# Mutations in a minibinder against an Acetobacter papayae RNase A-like protein

The starting design is a 64-residue minibinder with three strands and a helix, set against an RNase A-like domain-containing protein from Acetobacter papayae.

Target sequence, possibly a single domain of the protein: MQEGRTLPRADTGGYLTASGQPSSSNHEVGGYTLQRHVYLTKADIEERFTKEKHFAVSLFLSKEDAERAIHKVLVDNSDKIEDWLTHTGVGARLEIEGYISGKGAVVIESVNRQHKAARRIRVTIVSKELRGMAYYIHTVRLYQ

Starting design: QNRVVRIDAEYDENGEKKRVQFTLFIEEDPEGHIEHVFVVIDDSEDVADLLPYLLEAIMEIIRQ

Binder strand 3 pairs backbone to backbone with the target from A56 to K63, while strand 1 pairs at target R36. Strand 2 reaches target L16, T139 and R141, and the helix lies against a largely hydrophobic surface that includes target L40, I45, F55 and L59. All structures here, and all gains, losses and unchanged outcomes, are computed rather than measured.

## F25→H

F25→H in strand 2 is predicted to boost binding. The phenylalanine rests against target L16, whereas the histidine meets target Y15. A smaller, more polar ring may suit that neighbour, but the whole binder also shifts, bringing its V37 and I58 against target V57, so the benefit need not be local. This variant becomes the current lead.

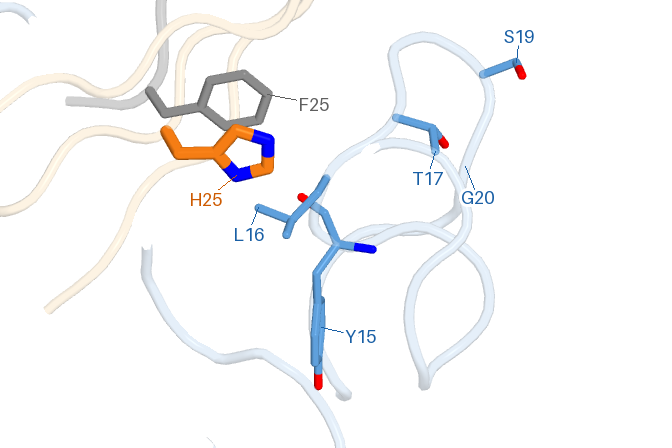
F25→H near target Y15 and L16, with the old side chain gray, the new one orange and target residues blue. In every panel, a dashed line is a polar contact in that particular model; the text follows the consensus of the predictions, so the two can differ.

## F38→L/L55→Y

Together, F38→L/L55→Y are predicted to boost binding. In strand 3, leucine keeps the phenylalanine's contacts with target S58, F60 and V140 but not L142. On the helix, position 55 leaves target F49, keeps I108 and adds V57, S110 and R113, a mixed patch that plausibly suits tyrosine's ring and hydroxyl. The binder repositions, and strand 1 gains contact with target Q35 and R36. Neither mutation can be credited alone, and both are carried forward.

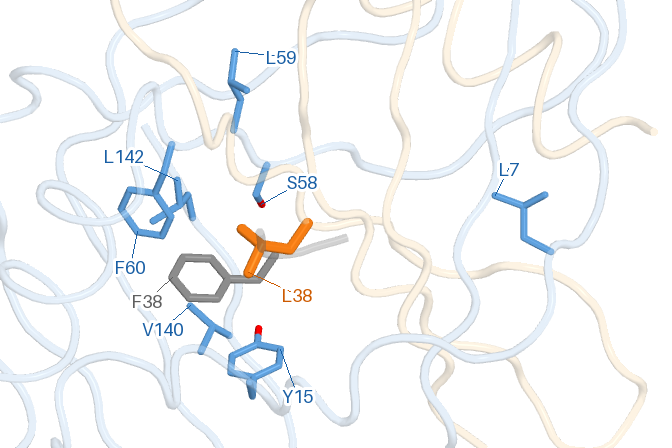
F38→L among target S58, F60, V140 and L142.

## L54→S/E60→S

The helix pair L54→S/E60→S is predicted to diminish binding. Binder L54 sits against target L59 and binder E60 forms a salt bridge with target R48, but the serines only graze these partners. Lost hydrophobic contact, lost charge pairing and serine's low helix propensity could each contribute. The current lead stands.

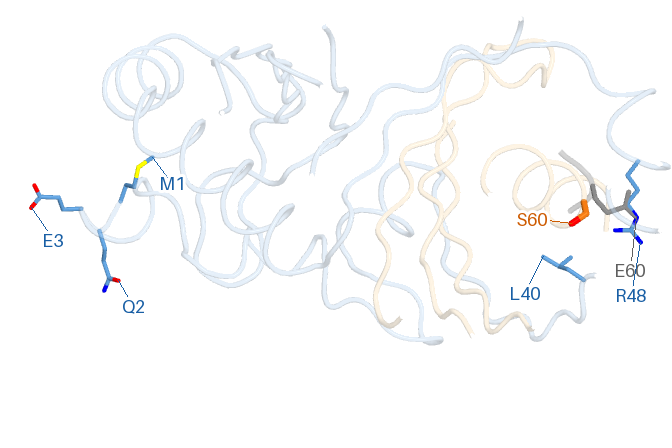
E60→S beside target L40 and R48.

## H36→N

H36→N in strand 3 is predicted to diminish binding. The histidine lies against target A56 and R141 and hydrogen-bonds to target S58. Asparagine keeps the R141 contact but bonds to the backbone of target V140 instead, which suggests that the small amide cannot span the site as the ring does. The current lead keeps histidine.

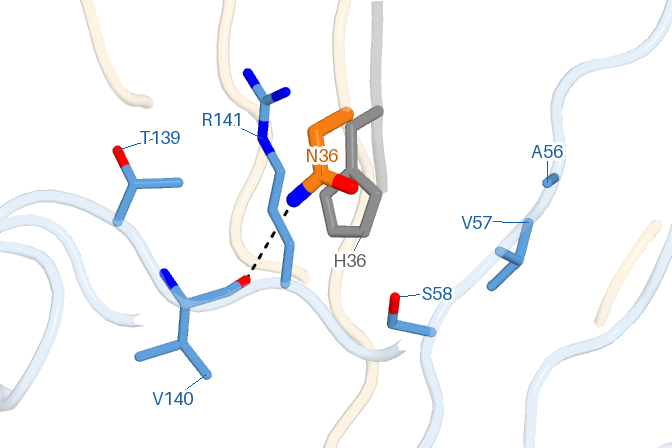
H36→N with target A56, S58, V140 and R141.

## V5→Y/R6→E/V39→A

The variant V5→Y/R6→E/V39→A is predicted to diminish binding and is set aside. Binder position 5 trades target R36 for L34. Positions 6 and 39 keep their backbone pairing, but the first loses side-chain contact with target T33 and Q35, and the second with target L59. Binder V37 also loses its backbone bond to target A56. Thinner packing along the paired strands is a plausible cause.

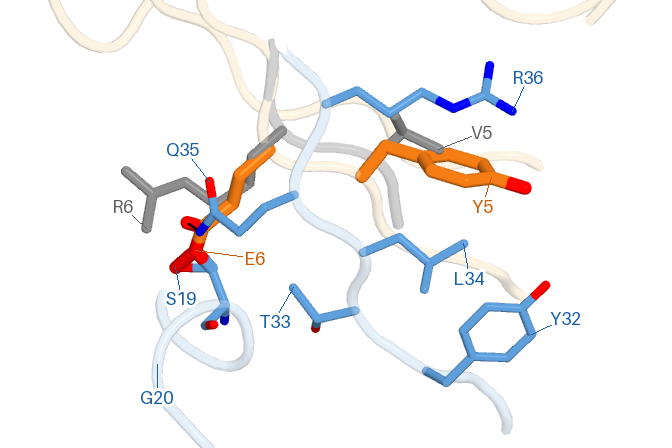
V5→Y and R6→E along target T33, L34, Q35 and R36.

## R6→E/E10→M/D42→E

R6→E/E10→M/D42→E is predicted to leave binding about the same. Binder E6 touches target S19 and stays paired with L34, though no longer with R36. Methionine at position 10 gives up the backbone bonds to target V38 and L40, and position 42 only brushes target K63 with either acid. The contacts do not explain why these losses cost so little. The current lead is unchanged.

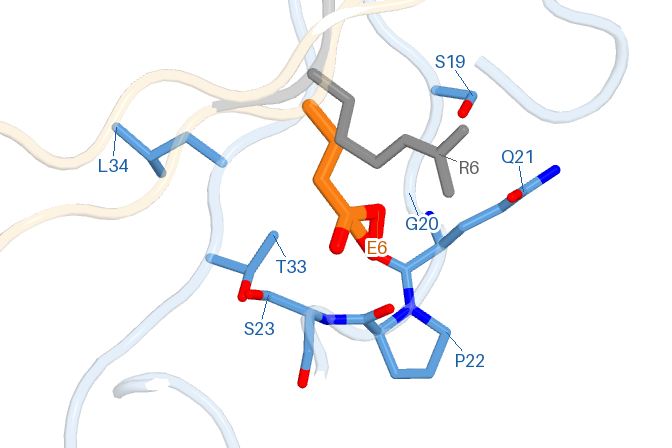
R6→E near target S19, G20, T33 and L34.

## N2→I/R6→E/E16→K

N2→I/R6→E/E16→K is predicted to boost binding. Isoleucine replaces a hydrogen bond to the backbone of target H138 with packing against H138 and T139. Binder E6 retains the arginine's contacts and adds hydrogen bonds to target Q35 and the backbone of S19 and G20, as suits a carboxylate acceptor. Position 16 has no lasting contact before or after.

R6→E also appears in the two preceding variants without these bonds, so its effect seems to depend on context and the credit cannot be divided. All three mutations enter the current lead.

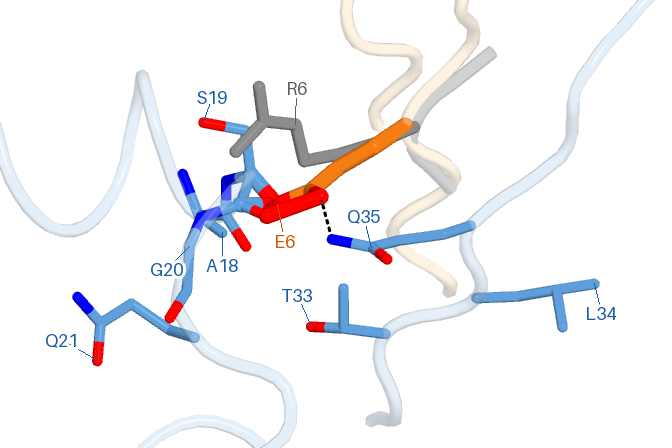
R6→E with target S19, G20, T33 and Q35.

## E56→M

On the helix, E56→M is predicted to diminish binding. Glutamate touches target I45 and forms a salt bridge with target R113. Methionine keeps I45 and adds target L40, but cannot pair with the charge. The binder shifts, and its E6 and D8 lose their backbone bonds to target R36. The salt bridge appears more useful than the extra hydrophobic contact, and glutamate stays.

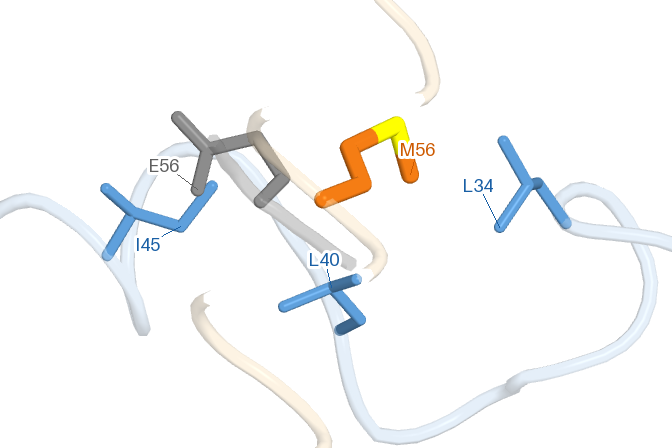
E56→M near target L40 and I45, with the old binder laid onto the new pose.

## E10→R/L38→E/Y55→Q

E10→R/L38→E/Y55→Q is predicted to diminish binding sharply and is dropped. The variant cannot be placed reliably on the target, so only the old contacts offer clues. Glutamate would put a charge where binder L38 meets target F60, glutamine removes the ring lying against target V57 and I108, and arginine reverses the charge beside target Y39. Any of these could matter.

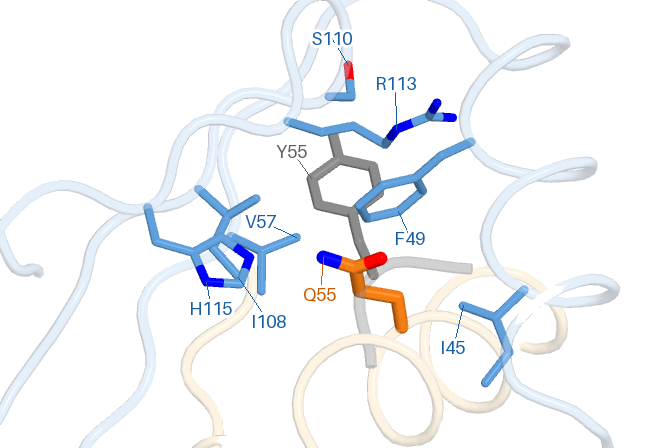
Y55→Q with target V57, I108, S110 and R113.

## H36→N/L54→M

H36→N/L54→M is predicted to diminish binding greatly, leaving the current lead in place. No trustworthy arrangement of the complex emerges. Both mutations alter residues facing the same target strand, at A56, S58 and L59. H36→N is unfavorable alone, so the share due to methionine is unknown.

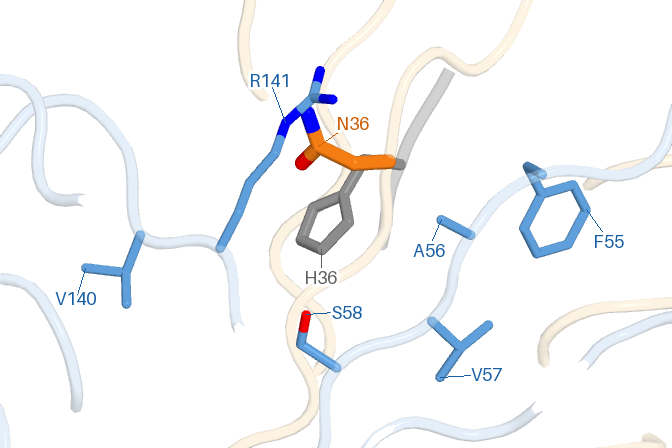
H36→N near target A56, S58 and R141, with the variant laid onto the earlier design's pose.

## Q1→M/H36→N/E56→D

The combination Q1→M/H36→N/E56→D is predicted to diminish binding by a wide margin and is not kept. Methionine gains contact with target Y32, and aspartate preserves the salt bridge to target R113. Asparagine again gives up target A56 and S58, while binder V37 loses its backbone bond to target A56. Position 36 is the likeliest cause, although this variant does not isolate it.

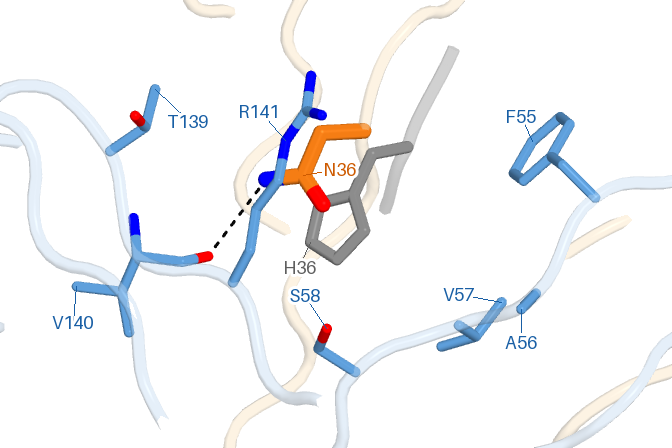
H36→N amid target A56, S58, T139, V140 and R141.

## I2→G

I2→G is predicted to diminish binding. With no side chain, position 2 leaves target H138 and T139 and only skims G31 and Y32. Glycine may also loosen the start of strand 1. A salt bridge gained between binder E60 and target R48 evidently does not compensate, and isoleucine remains.

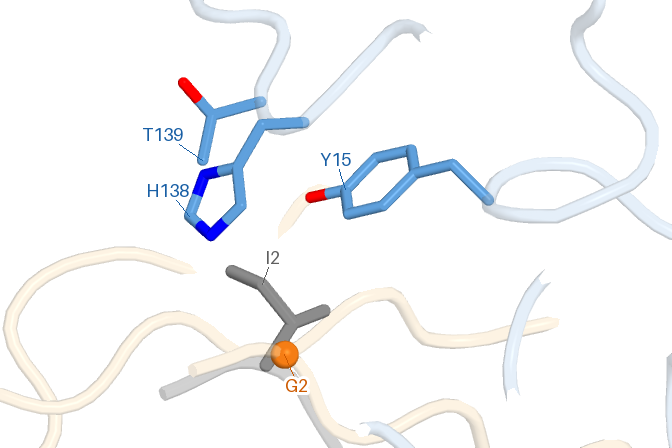
I2→G beside target Y15, H138 and T139.

## E6→H/E10→R

In strand 1, E6→H/E10→R is predicted to diminish binding. Both positions keep their backbone pairing, and arginine still lies against target Y39. Histidine, however, lacks the glutamate's hydrogen bonds to target S19, G20 and Q35. That points to position 6, though binder Y11 also loses target L40 and the charge reversal may contribute. The current lead retains both glutamates.

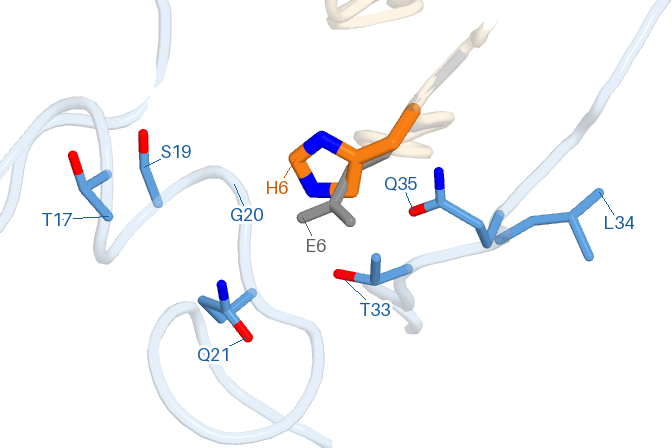
E6→H near target S19, G20, T33 and Q35.

## E35→R/L38→V/Q64→L

E35→R/L38→V/Q64→L is predicted to diminish binding severely and is discarded. Position 35 loses its salt bridge to target R141, which arginine would tend to repel, along with its backbone bond to target A56. The shorter valine reaches target F60 but not S58, and leucine touches target R36 without glutamine's hydrogen bond. Binder E27 also parts from target T139 and R141, suggesting wider disruption of that patch.

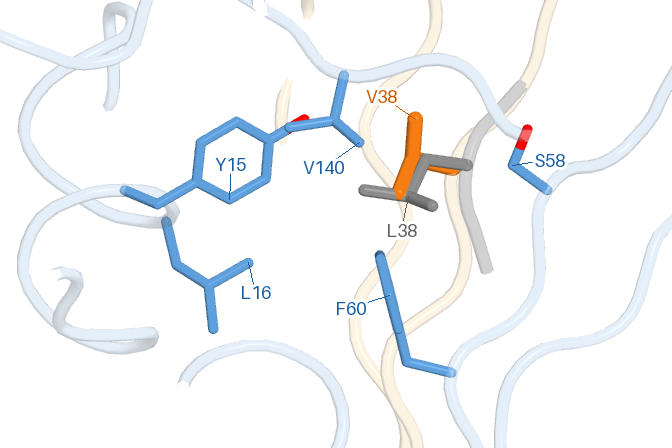
L38→V among target S58, F60 and V140.

## H36→N

Applied alone to the current lead, which now includes N2→I/R6→E/E16→K, H36→N is predicted to diminish binding steeply. The local exchange repeats, with target A56 and S58 traded for the backbone of V140. This time the binder also shifts, and its V4 loses backbone pairing with target L34. The histidine may help position the whole binder, and it is retained.

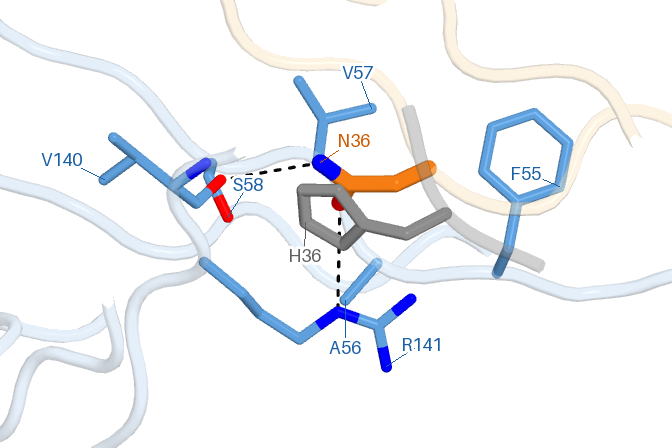
H36→N alongside target F55, A56, S58, V140 and R141.

## E27→K/I34→M/M59→V

E27→K/I34→M/M59→V is predicted to diminish binding greatly and is not adopted. Binder positions 34 and 59 both stay against target F55. Lysine at position 27 loses the glutamate's contact with target T139 and its salt bridge to R141. Charge reversal is the most apparent explanation, although the other mutations may contribute.

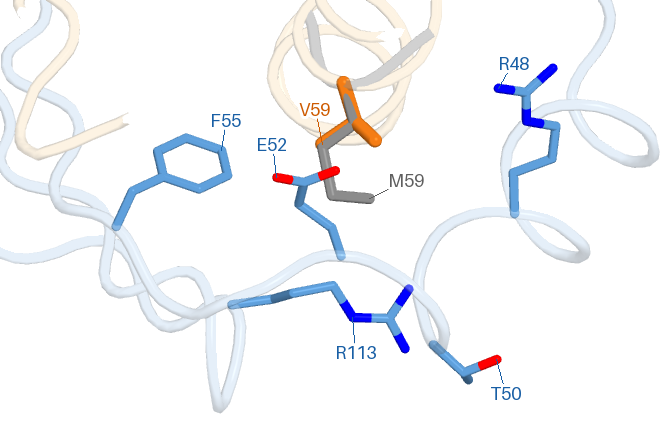
M59→V near target R48, E52 and F55.

## The final design

The best design carries N2→I/R6→E/E16→K/F25→H/F38→L/L55→Y. Together these are predicted to boost binding far beyond the start, and the interface is modelled with confidence.

Final sequence: QIRVVEIDAEYDENGKKKRVQFTLHIEEDPEGHIEHVLVVIDDSEDVADLLPYLYEAIMEIIRQ

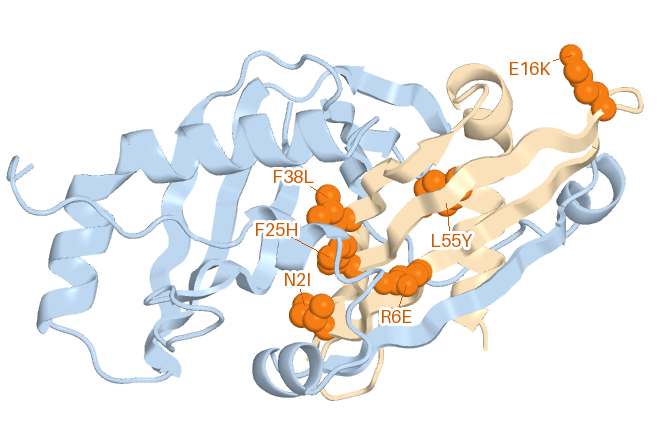
The final complex, with the target pale blue, the binder pale orange and side chains that differ from the start as orange spheres.

## What the target wants from a binder

The predictions favor backbone pairing along two target edges: binder positions 4, 6, 8 and 10 with target Y32 to L40, and binder positions 35, 37, 39 and 41 with target A56 to K63.

On that frame, the best-supported binder side chains are histidine at 36 for target A56, S58 and R141, isoleucine at 2 for target H138 and T139, and an acid at 56 for target R113. Histidine is also preferred over phenylalanine at 25. Combined mutations give less direct support to glutamate at 6, acids at 27 and 35 facing target R141, leucine at 38 against target F60, hydrophobic residues at 39 and 54 over target L59, and tyrosine at 55.

The predictions disfavor asparagine at 36, glycine at 2 and methionine at 56. They also argue, less directly, against positive charges facing target R141, a charge at 38, and trimming the side chains that cover target L59.